How does an antibody grip a surface that mixes greasy side chains, charged groups and strand backbone open to hydrogen bonding? Each asks for a different partner, and the binder's loops must supply them side by side. That is the problem posed by this site on a putative bacterial endonuclease.

Target sequence: MFTVYVLHCPSYNKIYIGFTSDLESRLKSHNIFASKGWTIKFRPWVLIYTEEYTSKAEAMKREKNFKGAKGRAEIWNMIKLRKDN

Starting antibody Fv: VH: DVQLQESGPSLVKPSQTLSLTCSVTGDSIRGIMWSWIRKFPGNRLEYMGYVSPGGSKYYNPSLKSRISITRDTSKNQYYLDLNSVTTEDTATYYCANYDLDYWGQGTLVTVSA VL: DIVLTQSPATLSVTPGNSVSLSCRASQSVDIYLHWYQQKSHESPRLLIKYASQSVSGIPSRFSGSGSGTDFTLSINSVETEDFGMYFCQQSARLIKTFGGGTKLEIK

Predicted complex (target, then binder):
Amino acid sequence: MFTVYVLHCPSYNKIYIGFTSDLESRLKSHNIFASKGWTIKFRPWVLIYTEEYTSKAEAMKREKNFKGAKGRAEIWNMIKLRKDN
Amino acid sequence: DVQLQESGPSLVKPSQTLSLTCSVTGDSIRGIMWSWIRKFPGNRLEYMGYVSPGGSKYYNPSLKSRISITRDTSKNQYYLDLNSVTTEDTATYYCANYDLDYWGQGTLVTVSA
Amino acid sequence: DIVLTQSPATLSVTPGNSVSLSCRASQSVDIYLHWYQQKSHESPRLLIKYASQSVSGIPSRFSGSGSGTDFTLSINSVETEDFGMYFCQQSARLIKTFGGGTKLEIK
């Protein structure tokens, strides 16, 4: 089982799009264990979206589509809905 | 001014399925992750799980596949089903968003013969 | 699972005095620790998010501190409306967990 996920950093209005076979471990890495790199600069991260696939190839394709212009627009619309609530 | 309201039976017999509805008003449930939480007698809170806009679900392993969380965006509602209940499932049940900054008022469900 | 241990279980205070409530995590949760108030027959109310960030509409007498495993909620000059239960909650994992609570009651 593979999960495509989106994180949002409200403080800097950044998004992170990824996929993983183990979402719990991946979130722990983003939130706790990473000691260097881009994502540590923008903590805290908020999980705003997940989608599951049985195929790694389908998850990778979905992640790539999310990183495109239409996919990012969809993500920013979800973030807008969260803020306006 | 988003508001959440739980509804469903207040009494359920052992071995039956506990079914609850969360009705959301003031905005659409589309595009947001939604959760169920319960508070047992004695003030212990347990996070039960979520449903995501992408359709994926994640459940607390303590519930051993007894749990199902679903949604109907056309009714602006999401749902909890908890199968094979026992008296240990007696609790106040809350709906909330994933970030837990919007909570319903809670509904007490008693499981008793 | 991350266990959150709150102390004390009950705290009796005279209005006007200040108090501190403790939350200790069994593993690091970095800053992903939040504080809630719950009065009788009410739902939990978020007081402090991400260890120390203020929440709109919450009186400034509530403040939070800590990171990693040790966290404190401070209430400066307790008011009669503050009596009730206080819970900490971690969001460092997919499955959120809550502390057992501290009951704040009038002395």

Every structure and binding outcome here is computed, not measured. Binder residues are marked heavy or light and numbered sequentially along each chain, without an antibody numbering scheme. Each variant is made from, and compared with, the best design so far, which we call the template.

Problem: If we swap in light V29I, does the binder hold onto the target any differently?

Solution: Not really; predicted binding is about the same, and the template stays. Light Val29, in CDR-L1, only grazes the target's Ile32. Isoleucine adds a carbon but makes the same glancing contact.

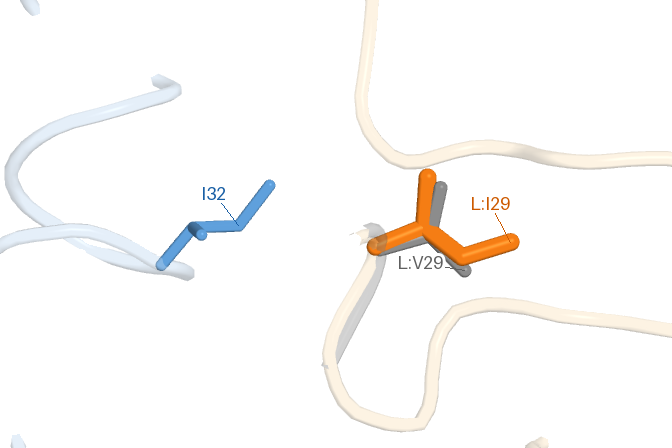
Light V29I beside target Ile32, with the old side chain in gray, the new one in orange and the target in blue. Throughout, dashed lines are the polar contacts of just the one model drawn; the text goes by what most predictions agree on, which may be fewer bonds.

Problem: Does heavy G54S strengthen or weaken the complex?

Solution: It is predicted to strengthen it, and this variant becomes the template. Heavy Gly54, in CDR-H2, scarcely reaches the target strand at Tyr49, Thr50 and Glu51. Serine rests against Tyr49 and Glu51 and hydrogen-bonds to the Thr50 backbone.

The neighbors adjust too. Heavy Tyr50 now meets target Thr50, heavy Ser56 trades its hydrogen bonds with Thr50 for one to the target's Glu52 backbone, and heavy Ser52 loses its bond to the Thr50 side chain. The gain may therefore reflect a better seating of the whole loop.

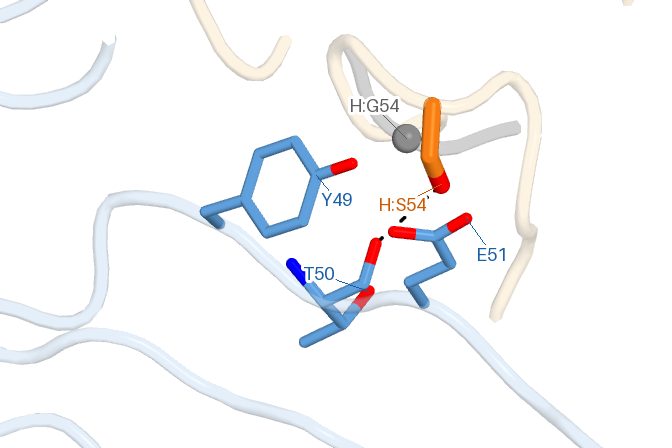
Heavy G54S with target Tyr49, Thr50 and Glu51.

Problem: Does heavy S54L make this a weaker binder?

Solution: Yes, far weaker in the prediction, so serine stays. Leucine replaces a small hydroxyl-bearing group with a bulky hydrocarbon, just where serine bonds to the target backbone. Crowding is plausible, but the variant has no reliable modelled pose, so its contacts cannot tell us.

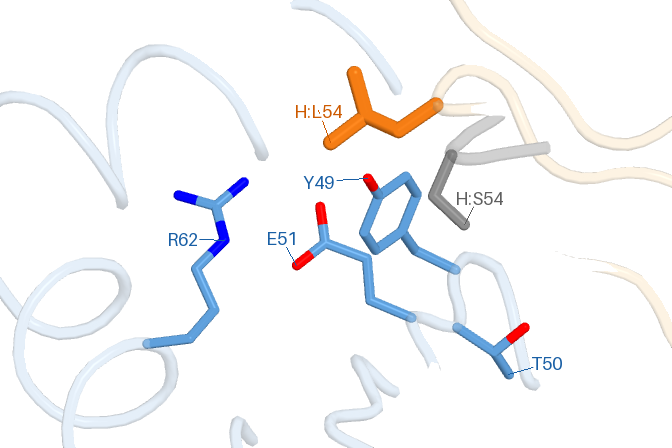
Heavy S54L with target Tyr49, Thr50, Glu51 and Arg62.

Problem: Heavy S54H: keep or toss, binding-wise?

Solution: Toss; predicted binding worsens greatly. Histidine still touches target Tyr49 and Glu51, and even hydrogen-bonds to both. However, this position loses its bond to the Thr50 backbone, which heavy Ser56 picks up. Heavy Tyr50 and Ser52 stop packing against target Thr50, and heavy Pro53 leaves target Met78. The ring seems to win its own hydrogen bonds at the expense of the loop's fit.

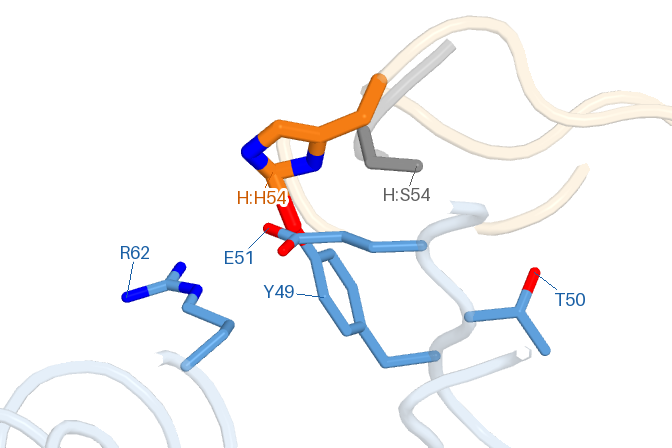
Heavy S54H with target Tyr49, Thr50, Glu51 and Arg62.

Problem: With light L94V swapped in, does the binder hold on any differently?

Solution: Yes, it is predicted to hold on better, and the swap joins the template. Light Leu94, in CDR-L3, lies against Leu23 and Leu27 of a target helix, while its backbone hydrogen-bonds to target Glu24. Valine retains all this and also packs against Glu24.

Across the interface, heavy Tyr58 reaches target Leu23, heavy Tyr50 hydrogen-bonds to target Thr50, and heavy Ser56 touches target Glu51. A shorter hydrophobic side chain may let both chains settle closer.

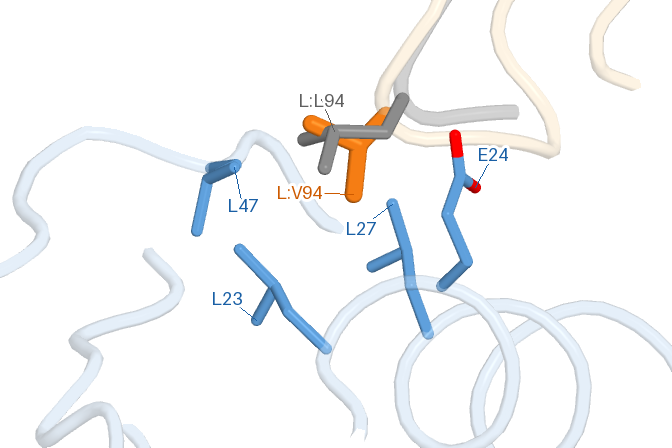
Light L94V with target Leu23, Glu24, Leu27 and Leu47.

Problem: Does heavy S52L strengthen or weaken the complex?

Solution: It weakens the modelled complex greatly, and the template is unchanged. Heavy Ser52, in CDR-H2, hydrogen-bonds to the target's Thr50 backbone. A leucine side chain cannot do that and needs more room. Either could matter, but no trustworthy pose emerges to settle it.

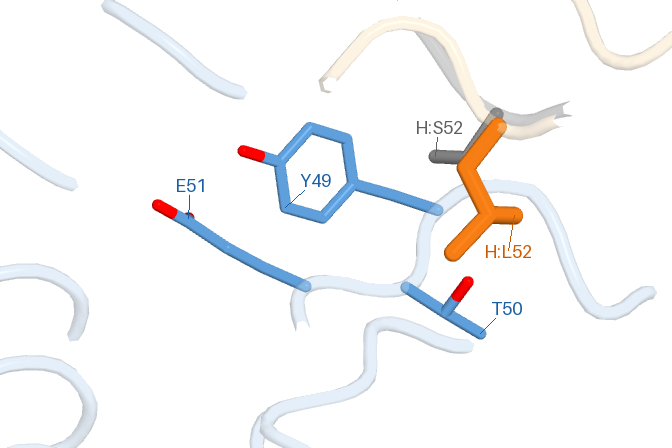
Heavy S52L, laid onto the template's pose, with target Tyr49, Thr50 and Glu51.

Problem: Does light R93S make this a weaker binder?

Solution: No, a stronger one by prediction, and we carry it forward. Light Arg93, in CDR-L3, lies against target Lys28, bringing two positive charges together. Serine keeps the contact without the charge, so relief of repulsion is the likely benefit. Heavy Tyr58 also gains contact with target Glu24, and light Ala92 with target Ile32.

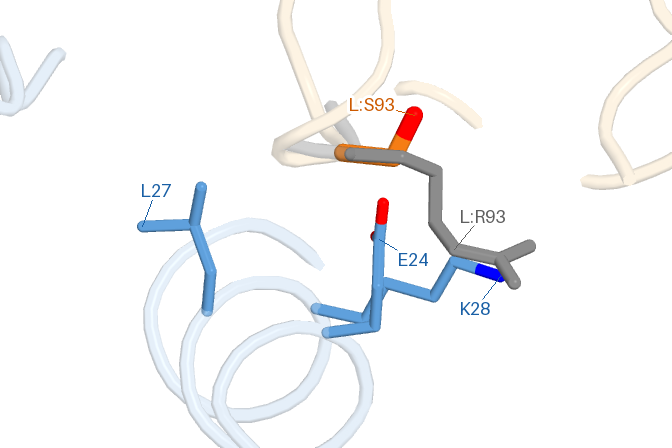
Light R93S with target Glu24, Leu27 and Lys28.

Problem: Light Y32Q: keep or toss?

Solution: Either; computed binding hardly moves, so the template retains tyrosine. Light Tyr32, in CDR-L1, touches target Asn31 and Pro44 and hydrogen-bonds to Asn31 and the Trp45 backbone. Glutamine preserves only the Asn31 interactions. Light Ala92 also lets go of target Asn31 and Ile32, and heavy Tyr58 of target Glu24. The contacts do not explain why these losses cost so little.

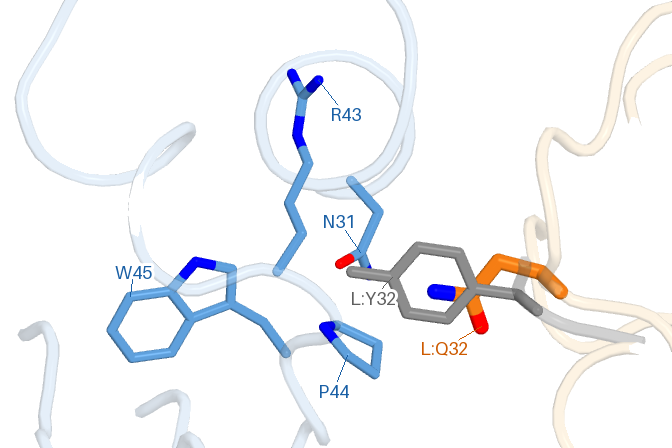
Light Y32Q with target Asn31, Arg43, Pro44 and Trp45.

Problem: If we put light V29I into the present template, does the grip change?

Solution: Not really; the prediction is much as before, and valine stays. Even with nearby CDR-L3 altered, either side chain merely brushes target Ile32.

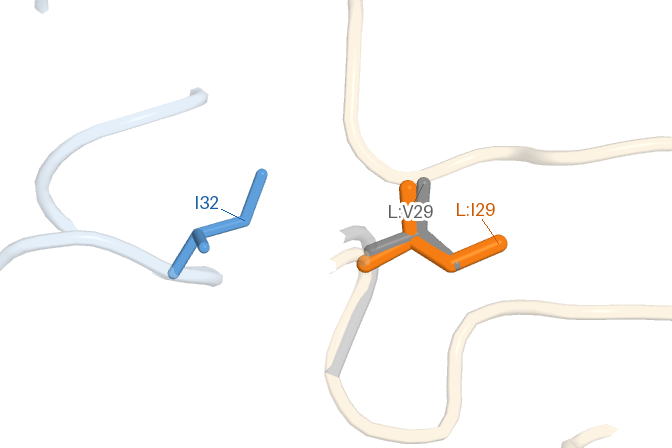
Light V29I in the updated template, with target Ile32.

Problem: Does light S93T strengthen or weaken the complex?

Solution: It is predicted to do neither, and serine remains. Threonine, also small and neutral, rests against target Lys28 as serine does, which fits the idea that shedding the charge is what counts. A new hydrogen bond from heavy Tyr102 to target Asn85 brings no evident benefit.

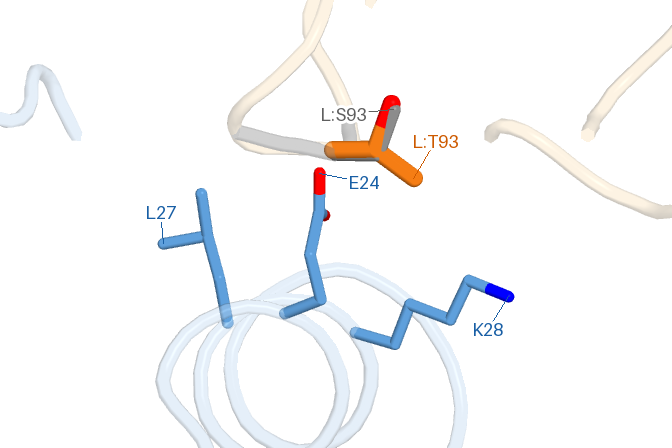
Light S93T with target Glu24, Leu27 and Lys28.

Problem: Does heavy S52H make this a weaker binder?

Solution: Yes, it is expected to bind more weakly, so we keep serine. Histidine gives up serine's packing and backbone hydrogen bond at target Thr50 and leans on Tyr49 and Met78 instead. Heavy Pro53 loses both of those target residues, and heavy Met33 loses Tyr49. Heavy Ser54 and Ser56 find new hydrogen bonds to the strand, but these apparently cannot repay the lost interactions.

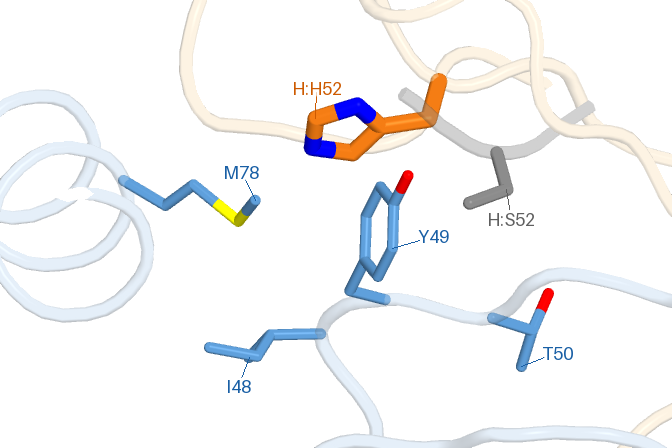
Heavy S52H with target Ile48, Tyr49, Thr50 and Met78.

Problem: Light K49T: keep or toss, as far as binding goes?

Solution: Either; predicted binding is essentially unaffected, and the template stands. Neither residue at this framework position makes lasting contact with the target. Heavy Asp27 gains packing and a hydrogen bond with target Asn85, the last residue of that chain, to no apparent effect.

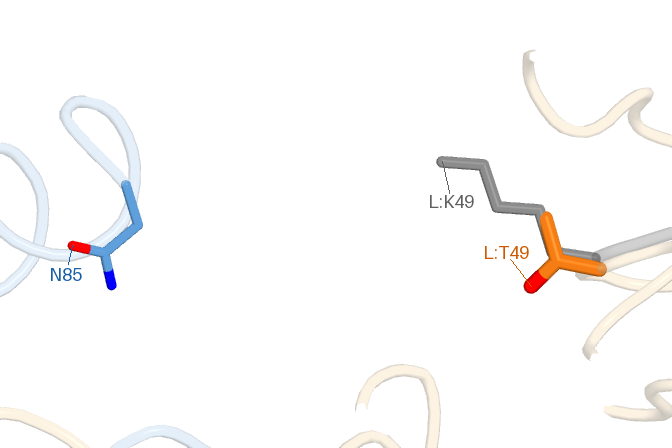
Light K49T with target Asn85.

Problem: If we swap in light S93K, does the binder hold on any differently?

Solution: Yes, its predicted hold loosens, so serine stays. Lysine keeps the contact with target Lys28 and reaches Glu24, while light Gln27 gains a hydrogen bond to Lys28. Yet it also restores a long, positive side chain beside a target lysine. As with arginine, charge is the likely cost, though length may contribute.

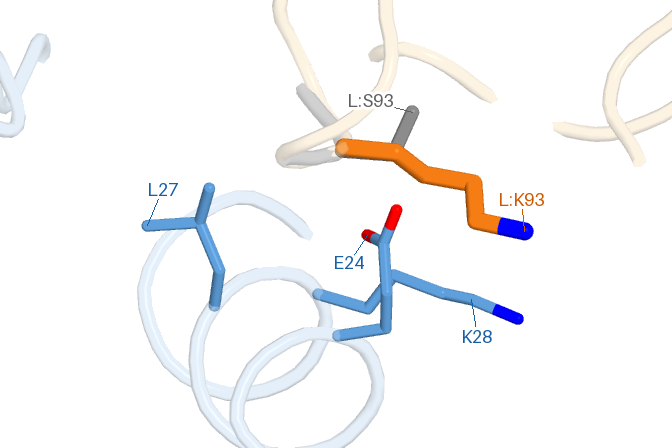
Light S93K with target Glu24, Leu27 and Lys28.

Problem: Does light V29A strengthen or weaken the complex?

Solution: Neither, by prediction, and valine is retained. Alanine skims target Ile32 just as valine does, although heavy Tyr58 loses touch with target Glu24. This position seems too peripheral for modest size changes to matter.

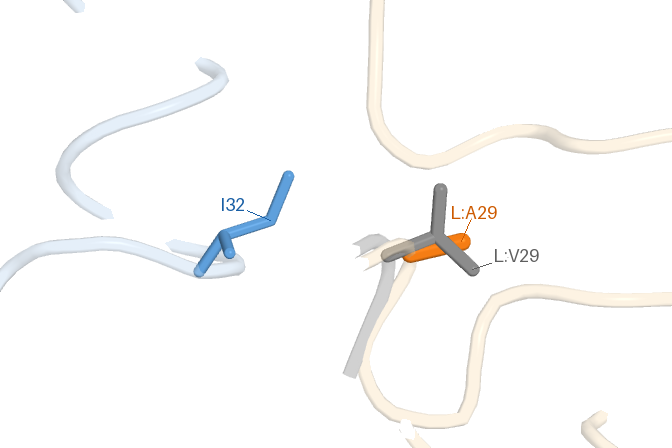
Light V29A with target Ile32.

Problem: Does heavy S52V make this a weaker binder?

Solution: Yes, predicted binding is far weaker, and the swap is dropped. Valine touches target Tyr49 in place of Thr50 and loses serine's backbone hydrogen bond. Heavy Ser54 also loses its bond to that backbone, and trades packing against Tyr49 for a hydrogen bond to it. Light Val94 newly reaches target Leu47. Since even a compact hydrophobic residue fares badly, serine's hydroxyl probably matters along with its size.

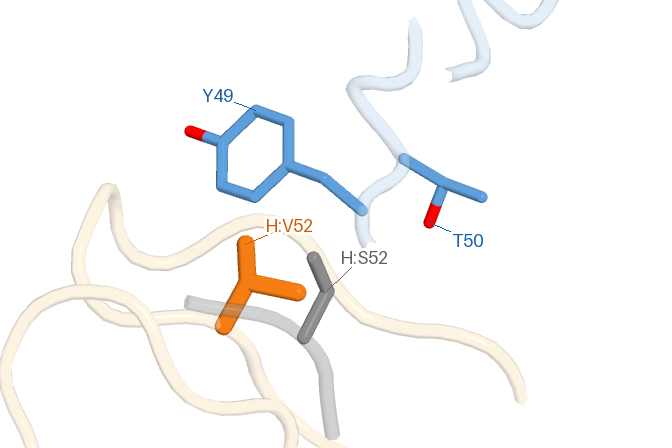
Heavy S52V with target Tyr49 and Thr50.

The best design overall carries heavy G54S and light R93S/L94V. It is predicted to bind far better than the start, with a confidently modelled interface.

Final sequence: VH: DVQLQESGPSLVKPSQTLSLTCSVTGDSIRGIMWSWIRKFPGNRLEYMGYVSPSGSKYYNPSLKSRISITRDTSKNQYYLDLNSVTTEDTATYYCANYDLDYWGQGTLVTVSA VL: DIVLTQSPATLSVTPGNSVSLSCRASQSVDIYLHWYQQKSHESPRLLIKYASQSVSGIPSRFSGSGSGTDFTLSINSVETEDFGMYFCQQSASVIKTFGGGTKLEIK

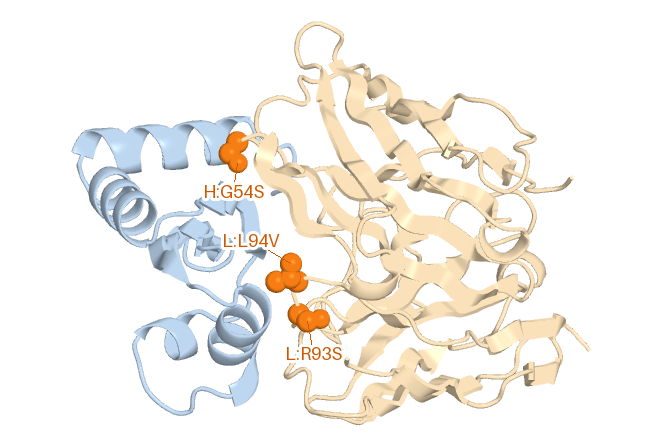
The final complex, with the target in pale blue, the binder in pale orange, and the side chains of heavy G54S and light R93S/L94V as orange spheres.

So what does this target want? Along its strand, the predictions favor small hydrogen-bonding side chains, with serines at heavy 52 and 54 both engaging the target's Thr50 backbone. At its helix, they favor compact, hydrophobic valine at light 94 against target Leu23 and Leu27, and neutral serine or threonine at light 93 beside target Lys28.

Light 32 accepts tyrosine or glutamine, both of which bond to target Asn31, while light 29 and 49 are indifferent to the swaps tried. The model also places heavy Met33 against target Leu47, Ile48 and Tyr49, and heavy Asp99 in a salt bridge with target Arg82, though no variant tests them.

The predictions argue against larger or greasier residues at heavy 52 and 54 and against long, positive ones at light 93, even when such a swap adds contacts of its own.